Engineer: Which surface of the bacterial enzyme GTP cyclohydrolase-2 does this 76-residue minibinder cover?

Target sequence: MSTRNITMLQGERVKLPTKYGHFELIPFQEKESGLEHMALVKGTFTKNDTVLTRIHSACATGDLFGSLRCDCGDQLMEAMKMIEKNGSGVVVYLQQEGRGIGLMNKMKAYKLQELGMDTVEANLELGFAADERDYQIGTDILNALNIQKVNLLTNNPDKIIGLEENGIQVVERVSIIIPSNKFNKFYLDTKETHMGHQLSE

Starting binder: SPARLSPNLRLLLRLLAIAYGLSGSLIEEVRRERRRAGYENGFKTEEQVAEVMRKVFRRNGVELSDELIALMWRFS

Analyst: A largely hydrophobic face of strands, including L16, P27, M38 and Y93, and an adjoining helix carrying L76 and M77. The binder lays its first and fourth helices against it. All structures and outcomes here are model predictions, untested by experiment. Each mutant is compared with the parent, the best design so far.

Engineer: How does the binder's L15V mutant stack up against the parent?

Analyst: Far behind in predicted binding. L15, in the first helix, rests on the target's M38 and Y93, whereas the mutant has no reliable placement. Valine is shorter and less suited to helices, so it probably underfills this spot.

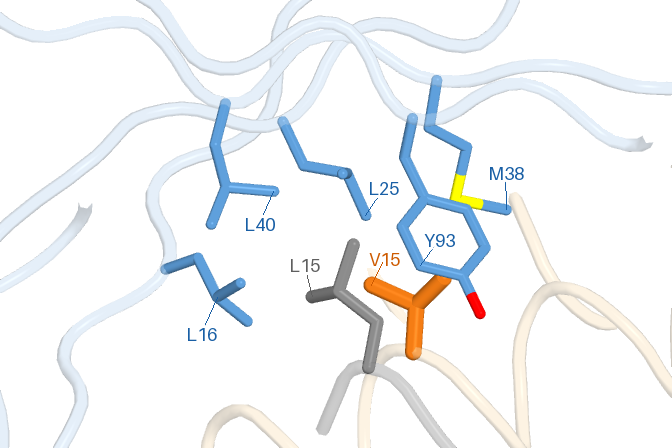
L15V beside target M38, L40 and Y93, with the old side chain gray, the new one orange and target residues blue. Each close-up shows one of several predicted models, with close polar atoms joined by dashes; the text goes by what most predictions agree on, which may be fewer bonds.

Engineer: Would L12W bind better or worse?

Analyst: Much worse, by prediction. L12, also in the first helix, touches the target's M38. With tryptophan no convincing complex forms, perhaps because its double ring cannot fit there.

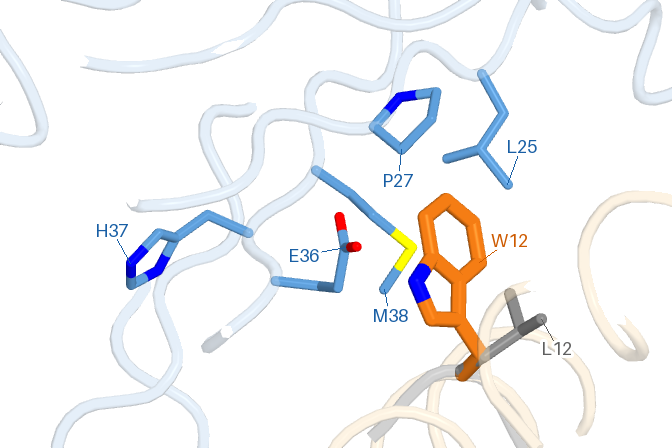
L12W overlaid on the parent's pose, near target P27, E36 and M38.

Engineer: Consider Y20F. Does it raise, lower or preserve binding?

Analyst: It lowers predicted binding sharply. The binder's Y20, in the first helix, only grazes target L16, P17 and K19, yet removing its hydroxyl leaves the docking uncertain. Those light contacts don't explain the loss.

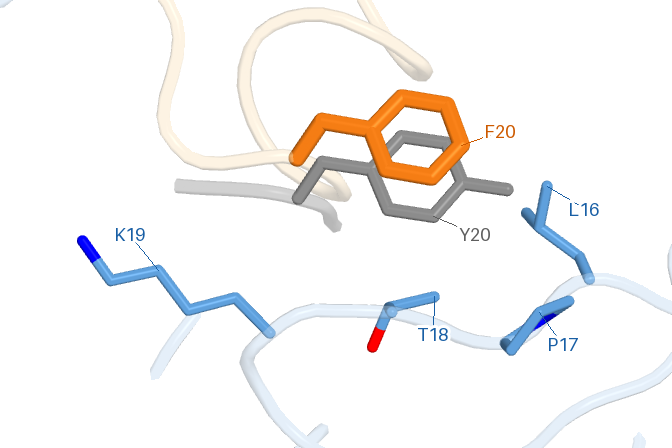
Y20F near target L16, P17, T18 and K19.

Engineer: After L11K with L15D, does the binder attach better?

Analyst: No, it is expected to attach far less well. Both leucines lie against target M38 and Y93, with L11 also reaching Q95, and the mutant finds no settled position. Burying charges on an oily surface is probably costly, though neither substitution can be blamed alone.

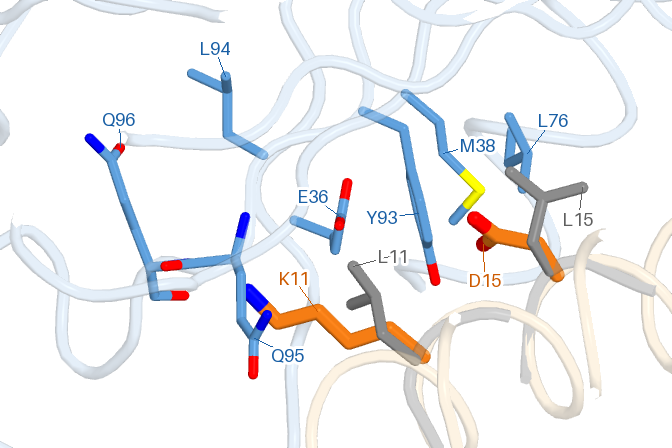
L11K and L15D overlaid on the parent's pose, near target M38, Y93 and Q95.

Engineer: Where does L11F with I18V stand?

Analyst: Far ahead in modelled binding, so it becomes the parent. F11 keeps the leucine's partners and adds the target's E36, H37, A58 and L94. Further along the first helix, V18 holds target L76 and M77 but gives up G73. Binder R10 and R14 also gain salt bridges to target E97. The ring plausibly fills spare room, but the credit belongs to the pair.

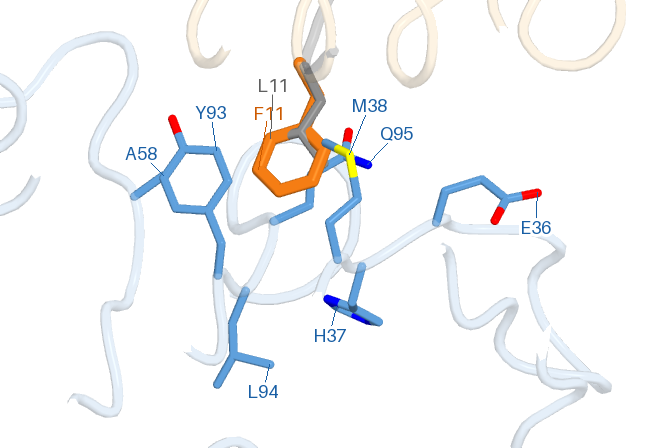
L11F among target H37, M38, A58, Y93, L94 and Q95.

Engineer: Would L12V bind better or worse than this new parent?

Analyst: Far worse, the prediction says. Valine still meets the target's M38, and binder Y20 even gains contact with target L16, so the contacts give no clear cause. With tryptophan also losing, position 12 seems to need leucine's size and shape.

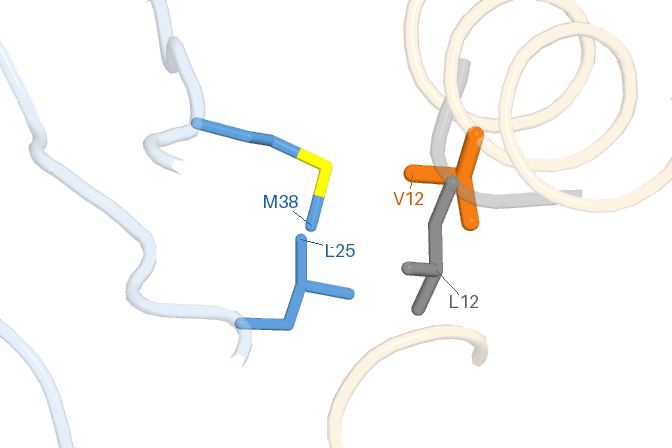
L12V near target L25 and M38.

Engineer: What does N8G with E67R do to binding?

Analyst: It greatly lowers it in the prediction, leaving no dependable binding position. In the first helix, N8 hydrogen-bonds to the target's Q95 and the backbone of G34 and E36, which glycine has no side chain to do. E67, in the fourth helix, leans on target V14, and arginine reverses its charge. Either could be responsible.

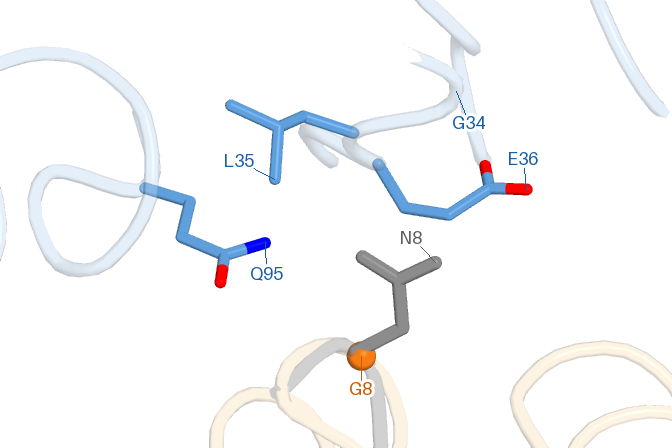
N8G overlaid on the parent's pose, near target G34, E36 and Q95.

Engineer: Does the binder attach better after Y20S?

Analyst: No, predicted attachment is far weaker. The faint contacts with target L16, P17 and K19 give way to an unresolved complex. Neither a ring alone nor a hydroxyl alone replaces this tyrosine, which may help shape the binder itself.

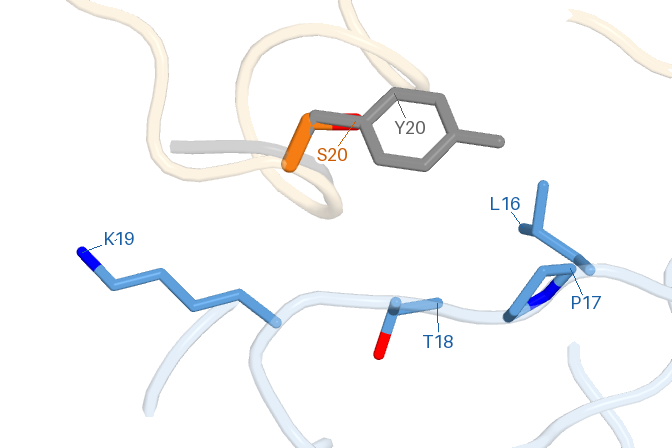
Y20S overlaid on the parent's pose, near target L16, P17 and K19.

Engineer: How does L16I compare with the parent?

Analyst: Its computed binding falls far behind. The binder's L16 just brushes the target's own L16, yet the mutant cannot be placed with confidence. So little contact is no explanation, though branching near the backbone might disturb the first helix.

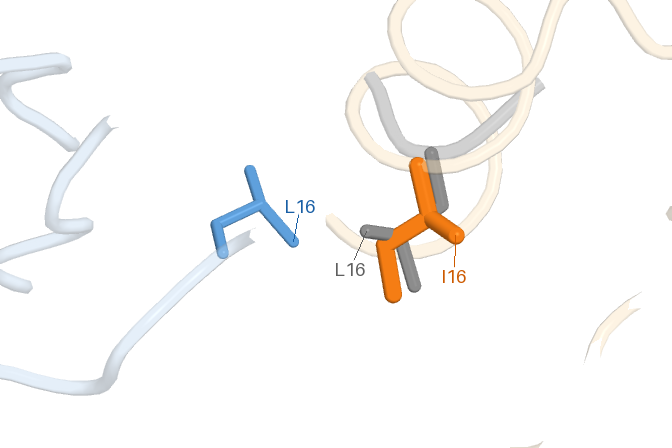
Binder L16I overlaid on the parent's pose, beside target L16.

Engineer: Would L15F bind better or worse?

Analyst: Better, by prediction, and it is carried forward as the parent. F15 retains the leucine's contacts with target M38, L40 and Y93 and extends to L16, L25 and L76, although binder F11 slips off target E36. Given the loss with valine, this hollow appears to reward hydrophobic bulk.

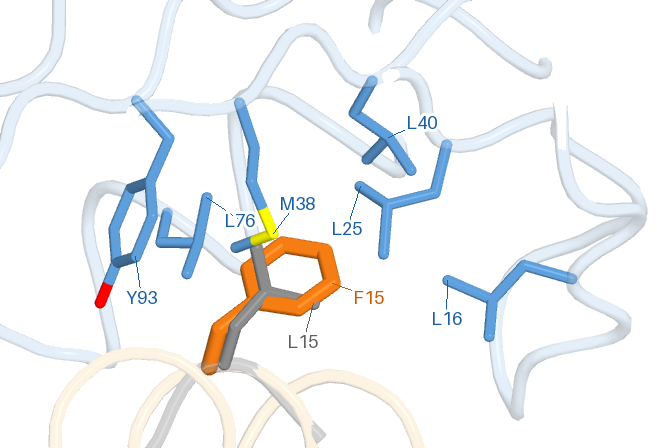
L15F among target L16, L25, M38, L40, L76 and Y93.

Engineer: Consider N8H. Is binding raised, lowered or preserved?

Analyst: Lowered substantially in the model. Histidine still lies against target L35 and E36, but the hydrogen bonds to G34, E36 and Q95 vanish, and binder L71 loses target L25. Asparagine's compact amide, both donor and acceptor, probably supplies a geometry that the ring cannot.

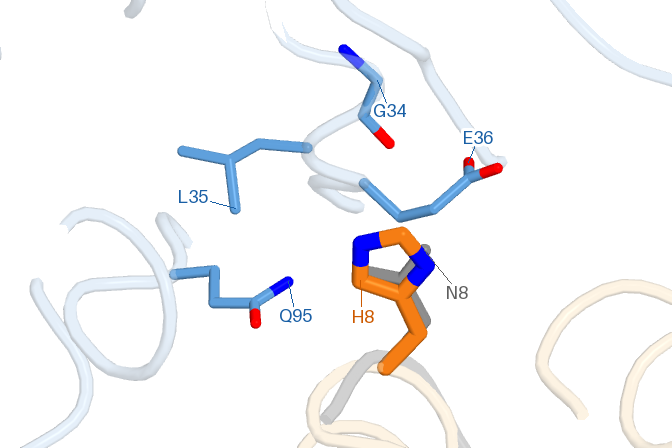
N8H near target G34, L35, E36 and Q95.

Engineer: With R4Y and G24P, does it attach better?

Analyst: No, it is predicted to attach about as before, so the parent stays. Both positions are in binder loops and make no lasting target contact with either residue. Elsewhere, binder F11 regains target E36 while binder E67 loses target V14.

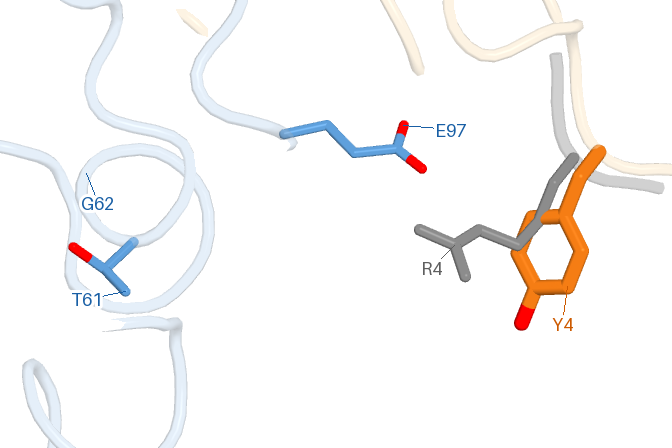
R4Y with target T61, G62 and E97.

Engineer: How does R10K stack up?

Analyst: Roughly level in predicted binding, and it is not kept. R10, in the first helix, forms a salt bridge with target E97, while lysine finds no stable partner. That bridge seems dispensable, perhaps because water competes for exposed charges.

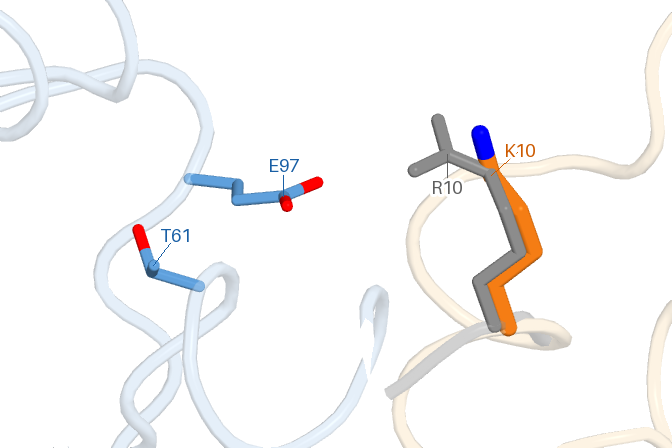
R10K near target T61 and E97.

Engineer: Would V18F with L68F bind better or worse?

Analyst: Neither, as modelled, so the parent stands. F18 adds the target's Y20, G73 and M80 to L76 and M77. In the fourth helix, F68 keeps the leucine's partners, target V14 and L16. Binder R74 gains a hydrogen bond to the backbone of target L9, but binder F15 loses target L25. Gains and losses may cancel.

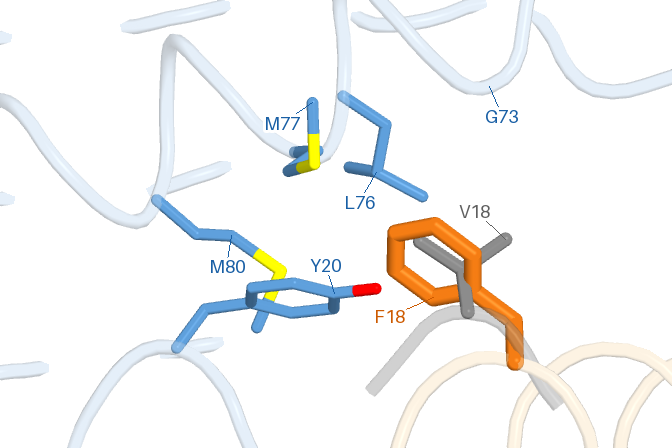
V18F among target Y20, G73, L76, M77 and M80.

Engineer: What effect does L68Y with F75Y have?

Analyst: It lowers predicted binding markedly. Y68 adds target L25 and a hydrogen bond to the K15 backbone. Y75, also in the fourth helix, hydrogen-bonds to target E36 and keeps M38, but leaves P27. Meanwhile binder F15 loses target M38, and binder A19 loses both target T18 and its backbone bond to K19. The tyrosines may make their new bonds at the cost of unseating the first helix.

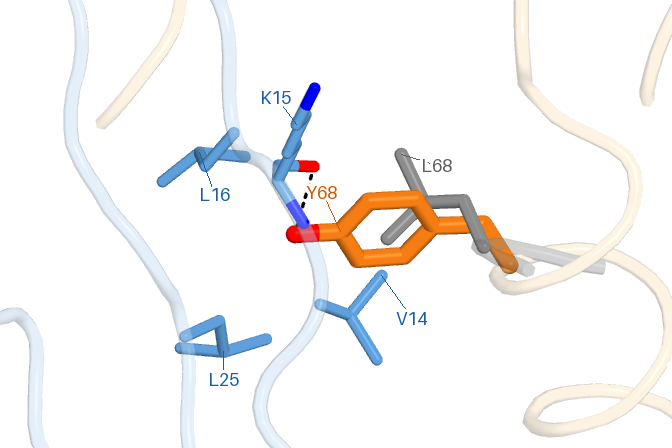
L68Y near target V14, K15, L16 and L25.

Engineer: After L16R and L68R, does the binder attach better?

Analyst: No, it is expected to attach much less well, with no trustworthy arrangement on the target. Binder L16 skims target L16, while L68 sits on target V14 and L16. Arginines likely suit this nonpolar patch poorly, though their separate effects are unknown.

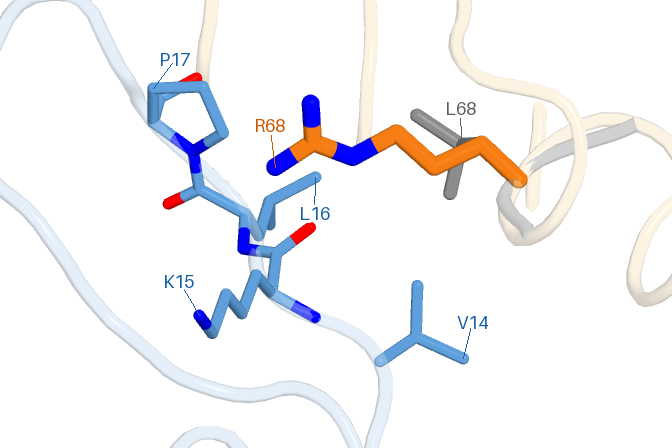
L68R overlaid on the parent's pose, near target V14, K15, L16 and P17.

Engineer: And how does F11Q with R74F compare?

Analyst: Far behind in predicted binding, with no consistent docking. Glutamine replaces the ring nestled among target M38, A58, Y93 and L94. In the fourth helix, R74 touches target P27 and forms a salt bridge with E36, which phenylalanine cannot do. Either loss could matter.

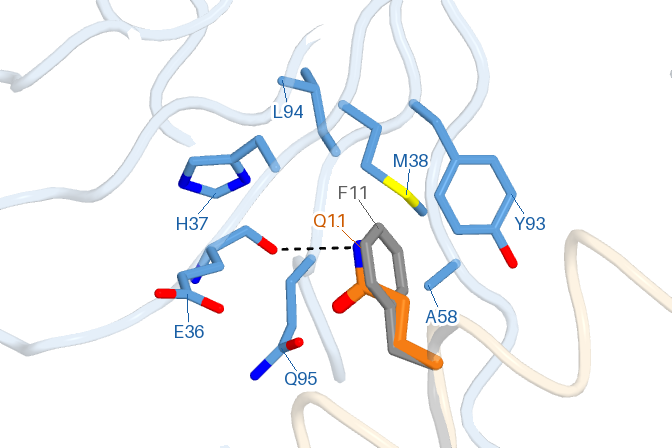
F11Q among target H37, M38, A58, Y93, L94 and Q95.

Engineer: Which design comes out best overall?

Analyst: The one carrying L11F, I18V and L15F. It has a confidently modelled interface and is predicted to bind far better than the start.

Final binder: SPARLSPNLRFLLRFLAVAYGLSGSLIEEVRRERRRAGYENGFKTEEQVAEVMRKVFRRNGVELSDELIALMWRFS

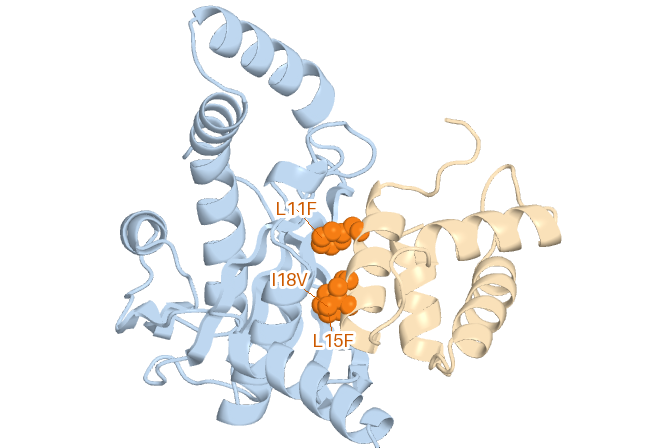
The final complex, with the target pale blue, the binder pale orange and side chains that differ from the start as orange spheres.

Engineer: So what does this target want from a binder?

Analyst: The predictions favor a first helix with phenylalanines at 11 and 15, covering the strands around target M38 and Y93, and a hydrophobic residue at 18 facing target L76 and M77. They favor asparagine at 8 for its hydrogen bonds, and keeping the binder's L12, L16 and Y20, where even conservative substitutions lose heavily. A19 adds a backbone bond to target K19.

In the fourth helix, the favored design sets nonpolar L68, L71 and F75 along the target's V14, L16, P27 and M38, with R74 paired to target E36, though none of these is varied alone. Binder positions 4, 10 and 24 look tolerant. The predictions argue against charged or polar groups on the hydrophobic face, a smaller side chain at 15, and new hydrogen bonds that come at the expense of existing packing.